Client: My target is L-rhamnose 1-epimerase from Pseudoruegeria sp. SK021: MMRYGMIIGLHADKIDEYKALHAKVWPDVLAAISRNGVRNFTIFLREPENLLFGVFDYDGDDYAEAARRIDADPVTQQWYKVTEPCQKPLPSRSDGEWWSFMENVFHLD

The starting minibinder is: MPRFGLLVRAMFRVVRRLARLLLRGGLFRTRRELIRAILREIRRKWPGDPMARHFVADDGRIMRRIARSPRGRTARSLARALLRKYPVDD

The predicted pose of the binder on its target:
């Protein structure tokens, strides 16, 4: 099982909107994520720095294909259209990133 | 919520670009050279990126498995199989 950690900024004037969206994530988005092996997905917000930290586990053998399948779903594409305007990518993001993935430096079962 | 496949699609484009280069030019000599070139380019574009590191490890293993199969026995057949495995169109 693989574990991913990622970070992104959040525009200050979008904090309330972002929290409201995630208080009631669309059920079909949740289903798309879950059926493709994403588990234990949590997002933390740190104010006043306005940083989002995400962590999830992947329970499968082919994450790249699972990630492709999640994004290919029309419902997740519509979800991104409402959530991404709230997010503020870090200046240091890698090419092709929106959220920046972080190195896993410690784990205890 | 992150776009799960954004970086993945970028890495798929690298796989596809090098597979197509082999098919067009024929300059890559072996299946091993093609796979090594793909993984080296991904490491170059995303140095130290954890998602890219996982892709190199996991999909490197997948590519080698395809190369050992009947459909991947030549460099050209491997390149065609990689184009099927790694689509970028919706």
């Amino acid at each position: 099982m693989m574990r991913y950690g990622m970070i992104i900024g959040l525009h200050a004037d979008k904090i309330d909107e972002y929290k409201a969206l995630h208080a009631k994530v669309w059920p079909d988005v949740l289903a798309a994520i879950s059926r493709n092996g994403v588990r234990n997905f949590t997002i933390f917000l740190r104010e006043p720095e306005n940083l989002l930290f995400g962590v999830f586990d992947y329970d499968g053998d082919d994450y790249a294909e699972a990630a492709r399948r999640i994004d290919a779903d029309p419902v997740t594409q519509q979800w991104y259209k409402v959530t991404e305007p709230c997010q503020k990518p870090l200046p240091s993001r890698s090419d092709g990133e929106w959220w920046s993935f972080m190195e896993n430096v410690f784990h205890l079962d | 919520m992150p776009r799960f496949g954004l970086l993945v699609r970028a890495m798929f484009r690298v796989v596809r670009r090098l597979a197509r280069l082999l098919l067009r030019g024929g300059l890559f000599r072996t299946r091993r050279e093609l796979i090594r070139a793909i993984l080296r380019e991904i490491r170059r574009k995303w140095p130290g990126d954890p998602m890219a590191r996982h892709f190199v490890a996991d999909d490197g293993r997948i590519m080698r498995r395809i190369a050992r199969s009947p459909r991947g026995r030549t460099a050209r057949s491997l390149a065609r199989a990689l184009l099927r495995k790694y689509p970028v169109d919706d």

How does it sit?

Consultant: The structures and outcomes here are all computed, not measured. The binder's Met1, Pro2 and Phe4 occupy a hydrophobic pocket that includes the target's Ile33, Phe41 and Trp79. Its third helix lies across the target's Tyr4 and Phe101. Two binder acids sit near like charges, Asp49 by target Glu97 and Asp59 by target Asp62.

Client: What does the binder mutation Phe55→Ala do?

Consultant: The modelled interface deteriorates. Phe55 rests against target Ala64, and with alanine the binder has no reliable placement, which suggests the ring helps seat it. The start remains the incumbent, our best design so far.

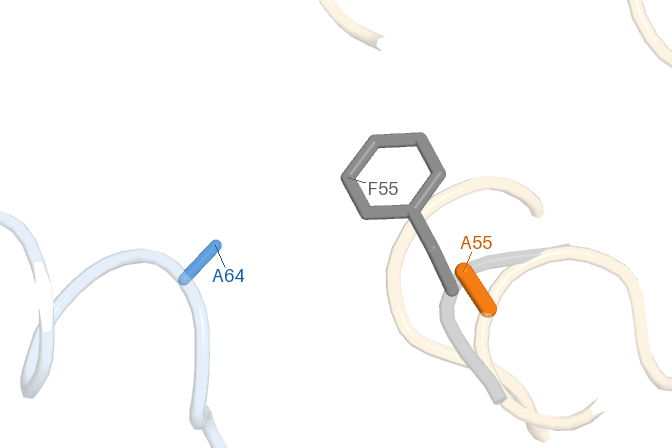
Phe55→Ala beside target Ala64, with the old side chain gray, the new one orange and target residues blue. Throughout, dashed lines are the polar contacts of just the one model drawn; the text goes by what most predictions agree on, which may be fewer bonds.

Client: And Leu6→Phe/Asp49→Asn/Asp89→Phe?

Consultant: The modelled interface improves greatly, making this the incumbent. Asn49 hydrogen-bonds to target Glu97, replacing a likely repulsion. Phe89 meets target Arg68 and Asp71, where the aspartate had no lasting contact. Position 6 keeps target Trp98 but loses its backbone bond to Asp71. No single mutation can take the credit.

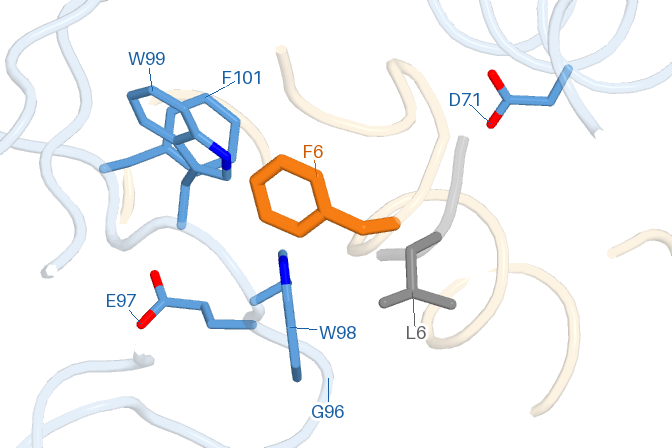
Leu6→Phe near target Asp71, Gly96 and Trp98.

Client: What about Pro87→Ser on that incumbent?

Consultant: The modelled interface deteriorates, so proline stays. It leans on target Arg68, which serine only grazes, and binder Phe89 and Asp90 lose contacts too. Proline's stiffness may hold this tail in place.

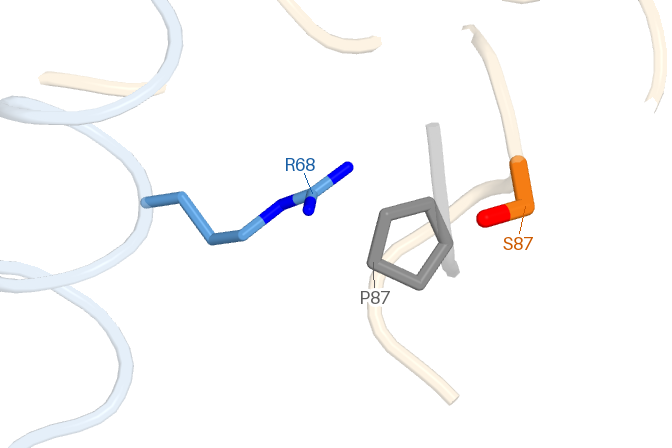
Pro87→Ser beside target Arg68.

Client: Suppose the step is Lys85→Thr/Pro87→Gly/Phe89→Glu.

Consultant: Then the modelled interface deteriorates sharply. Lys85's salt bridge to target Asp62 disappears, as does the tail's packing against target Arg68 and Asp71. None of the replacements finds a steady partner.

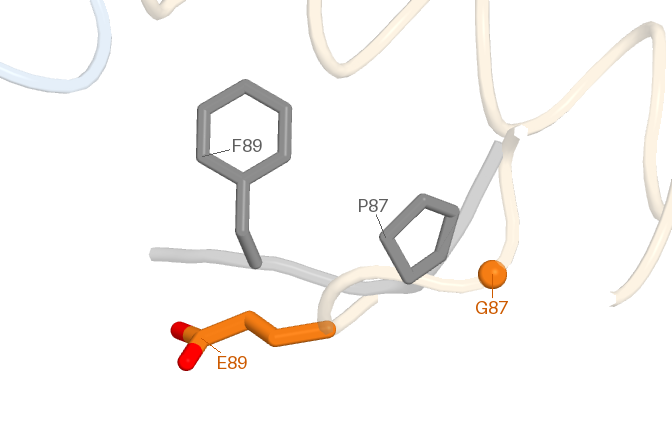
Phe89→Glu and Pro87→Gly, with the old binder laid onto the new pose.

Client: How does Asp59→Asn fare?

Consultant: It improves the modelled interface and joins the incumbent. Asparagine only brushes target Ala64, so the benefit probably comes from removing a negative charge beside target Asp62.

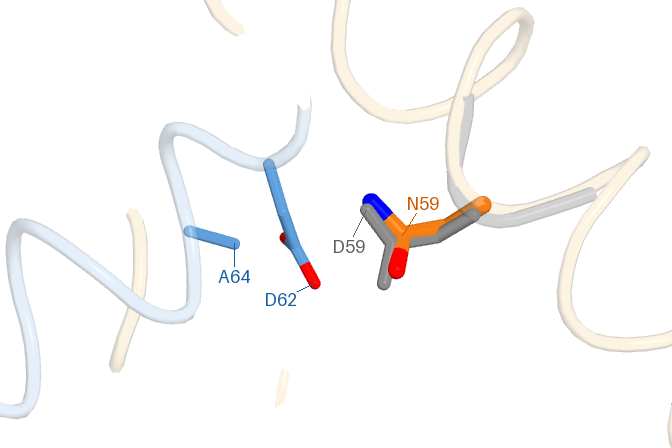
Asp59→Asn near target Asp62 and Ala64.

Client: And Phe55→Lys?

Consultant: The modelled interface deteriorates badly. Lysine scarcely reaches target Ala64, and the binder's Lys85 and Pro87 lose their holds on target Asp62 and Arg68. Together with the alanine result, this points to a need for hydrophobic bulk.

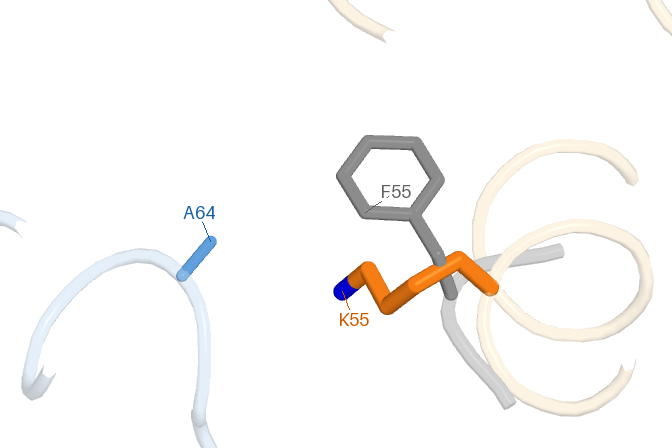
Phe55→Lys beside target Ala64.

Client: What comes of Pro50→Met/Asn59→Met/Asp90→His?

Consultant: A large deterioration of the modelled interface. Position 50 shifts from target Phe101 and Met102 to Tyr4 and Asn104. Met59 and His90 make no lasting contact, and position 90's backbone bond to target Gln77 goes. Their shares of the damage can't be separated.

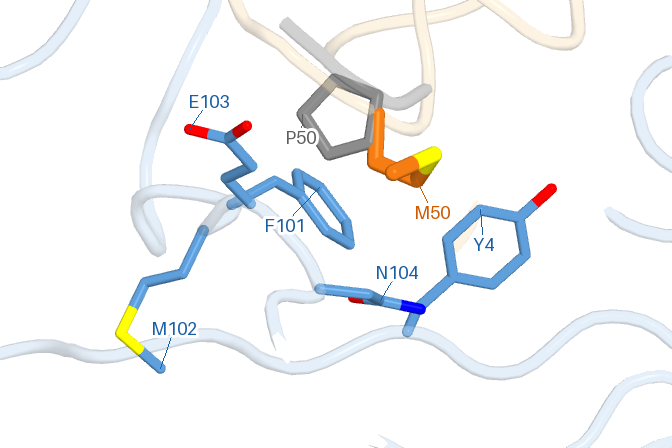
Pro50→Met among target Tyr4, Phe101, Met102 and Asn104.

Client: How about Asn49→Tyr?

Consultant: The modelled interface deteriorates. Tyrosine keeps the hydrogen bond to target Glu97 and adds contacts with Ser94 and Phe101. However, binder Phe6 loses target Trp99 and Phe101, and binder Leu7 loses target Gly96, so the ring may crowd its neighbours.

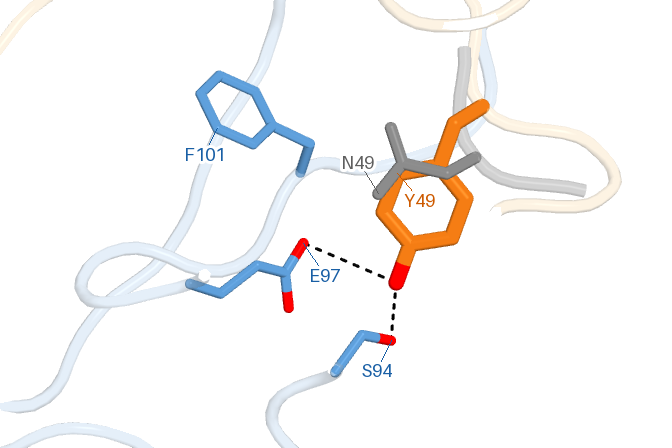
Asn49→Tyr near target Ser94, Glu97 and Phe101.

Client: What does Phe12→Ser do?

Consultant: The modelled interface holds about level, and the incumbent stays. Packing against target Ala64 gives way to a faint touch on Arg68. Binder Lys85 gains a salt bridge to target Glu65 while binder Phe89 loses target Arg68, so the changes may cancel.

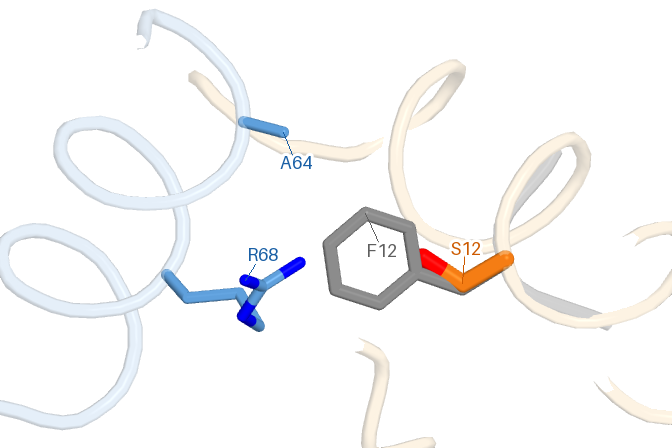
Phe12→Ser near target Ala64 and Arg68.

Client: And Leu7→Asp?

Consultant: With that, the modelled interface deteriorates. Leucine lies against target Gly96 and Phe101. Aspartate still reaches Phe101 but puts a negative charge beside target Glu97, a likely source of repulsion.

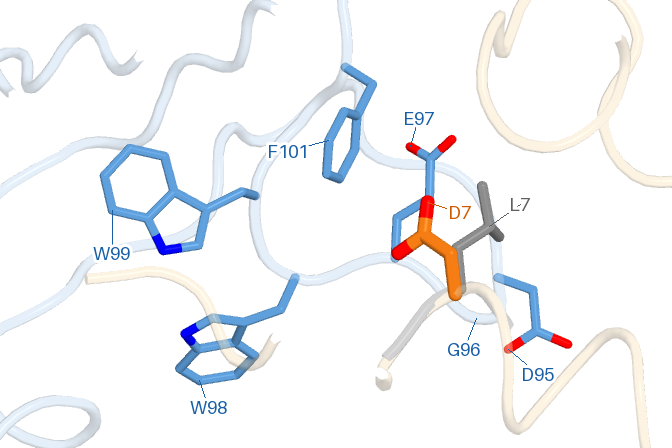
Leu7→Asp near target Gly96, Glu97 and Phe101.

Client: What happens with Phe6→Ala?

Consultant: The modelled interface improves, giving a new incumbent. The ring's contacts with target Glu97, Trp98, Trp99 and Phe101 give way to light touches, but binder Leu7 gains a backbone-to-backbone hydrogen bond with target Gly96 and packing against Glu97. A small residue may let the helix settle closer, even though binder Phe4 loses backbone bonds. Phe6 arrived in a successful group without being the best choice itself.

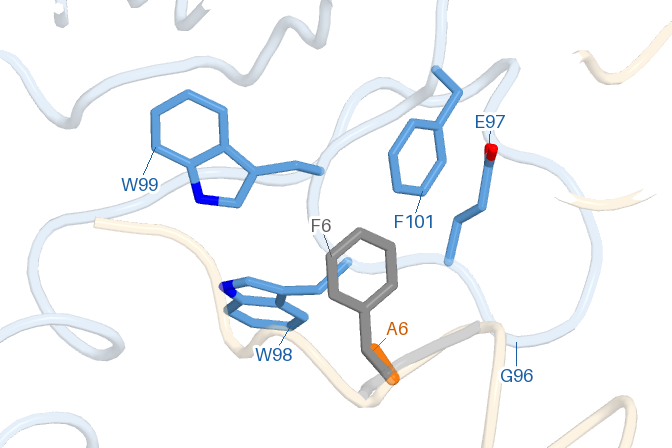
Phe6→Ala beside target Glu97, Trp98, Trp99 and Phe101.

Client: And Asp58→Asn/Asn59→Asp/Phe89→Asp?

Consultant: The modelled interface deteriorates steeply. Asp59 again faces target Asp62, position 89 gives up target Arg68 and Asp71, and Asn58 adds only glancing contacts. The restored charge probably contributes, since removing it alone helped earlier.

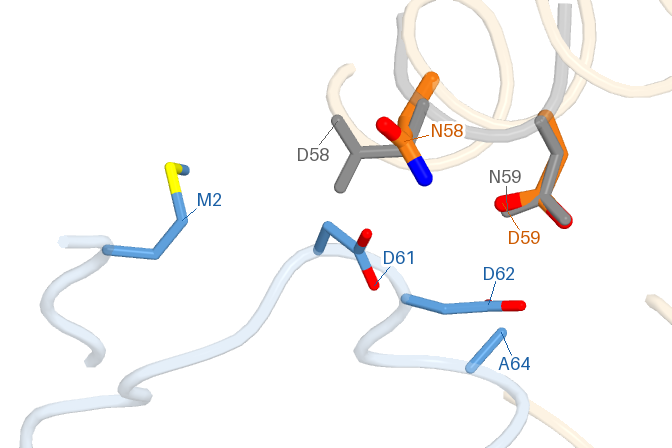
Asn59→Asp and Asp58→Asn near target Asp61, Asp62 and Ala64.

Client: What about Asp90→Ser?

Consultant: The modelled interface is essentially unchanged, so aspartate stays. Serine makes a backbone hydrogen bond to target Gln77, which aspartate now only skims, but to no evident benefit.

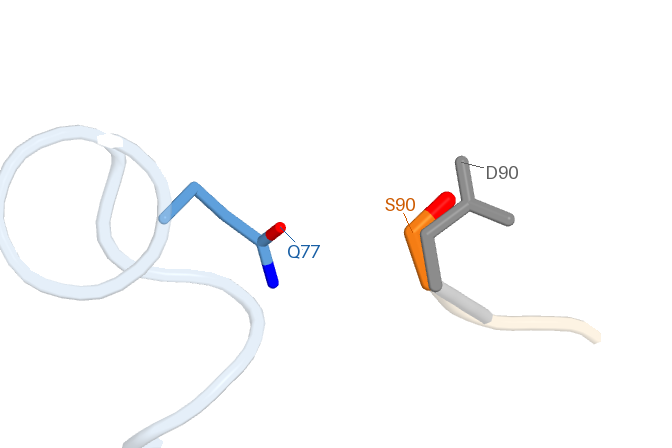
Asp90→Ser beside target Gln77.

Client: How does Arg3→Tyr/Phe4→Glu/Ile62→Thr turn out?

Consultant: The modelled interface deteriorates severely, and the binder can't be placed with confidence. In the incumbent, Arg3 pairs with target Glu84, Ile62 touches target Asp62, and Phe4 nestles among target Ile33, Val38, Phe41 and Phe56. Burying a charge there is plausibly the main cost, though this step doesn't isolate it.

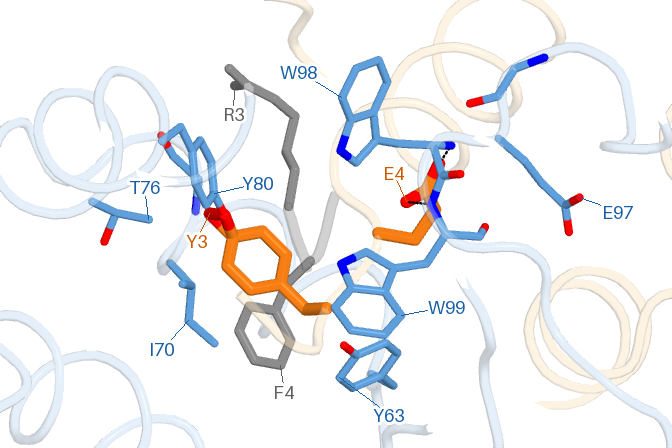
Phe4→Glu and Arg3→Tyr near target Tyr63, Ile70, Asp71 and Tyr80.

Client: And Met1→Tyr/Pro50→His/Lys85→Tyr?

Consultant: This step makes the modelled interface deteriorate. Tyr1 still occupies the pocket, but His50 trades target Phe101 and Met102 for Tyr4, and Tyr85 offers target Asp62 a hydrogen bond in place of a salt bridge. Any of them could be responsible.

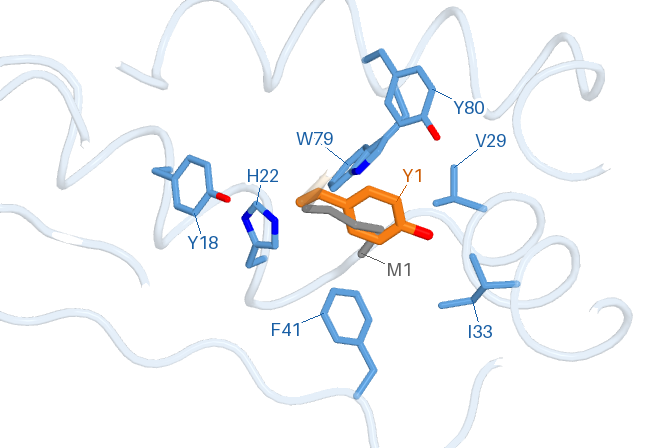
Met1→Tyr among target Tyr18, His22, Phe41 and Trp79.

Client: What follows from Arg3→Asn/Val8→Ile/Phe12→Met?

Consultant: The modelled interface deteriorates. Ile8 and Met12 spread further around target Ala64, but Asn3 loses the bond to target Gln77 and reduces the Glu84 salt bridge to a hydrogen bond. Binder Lys45 also loses its bridge to target Asp95. These losses may outweigh the added packing and a new bridge from binder Arg9 to target Asp71.

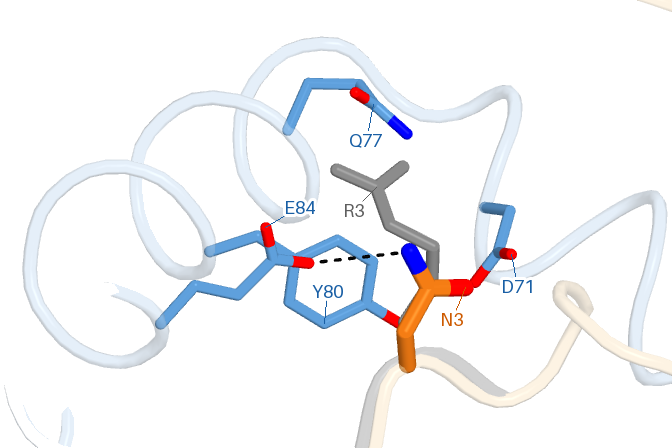
Arg3→Asn near target Gln77, Tyr80 and Glu84.

Client: And Lys45→Arg?

Consultant: The modelled interface stays much the same, and the incumbent stands. Either positive side chain forms the salt bridge to target Asp95.

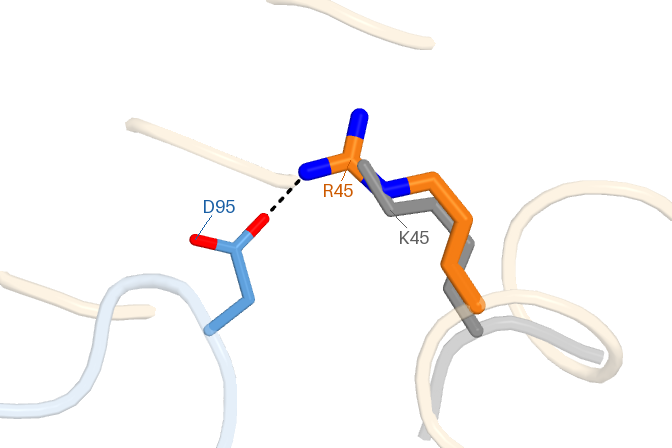
Lys45→Arg beside target Asp95.

Client: Which design is best overall?

Consultant: The incumbent carrying Leu6→Ala/Asp49→Asn/Asp59→Asn/Asp89→Phe. Its interface is confidently modelled and predicted to be far better than the start's. Its sequence is: MPRFGALVRAMFRVVRRLARLLLRGGLFRTRRELIRAILREIRRKWPGNPMARHFVADNGRIMRRIARSPRGRTARSLARALLRKYPVFD

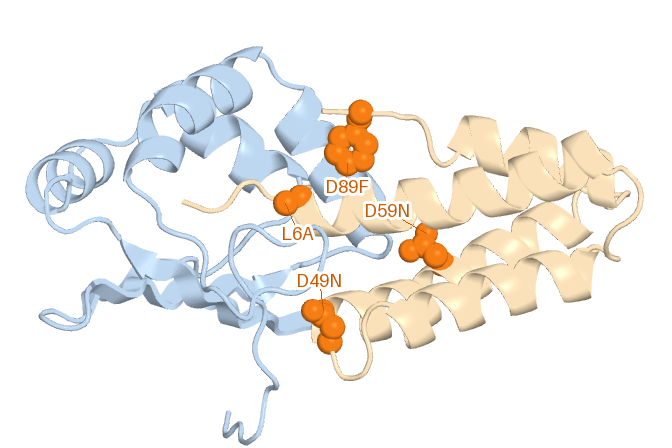
The whole final complex, with the target pale blue, the binder pale orange and side chains that differ from the start as orange spheres.

Client: So what does this target want from a binder?

Consultant: The predictions favor hydrophobic residues in its pocket, here the binder's Met1, Pro2 and Phe4, with Leu7, Pro50 and Met51 around target Phe101 and a bulky Phe55 against target Ala64. They favor a rigid Pro87 by target Arg68, and alanine over phenylalanine at binder position 6.

The target's acidic surface appears to suit positive side chains at binder positions 3, 45 and 85, neutral amides at 49 and 59, and a ring at 89, though much of that evidence comes from grouped mutations. Binder positions 12 and 90 tolerate serine.

The predictions disfavor acids at binder positions 7 and 59, tyrosine at 49, alanine or lysine at 55, and probably a charge in the pocket. Extra contacts alone don't ensure a better modelled interface.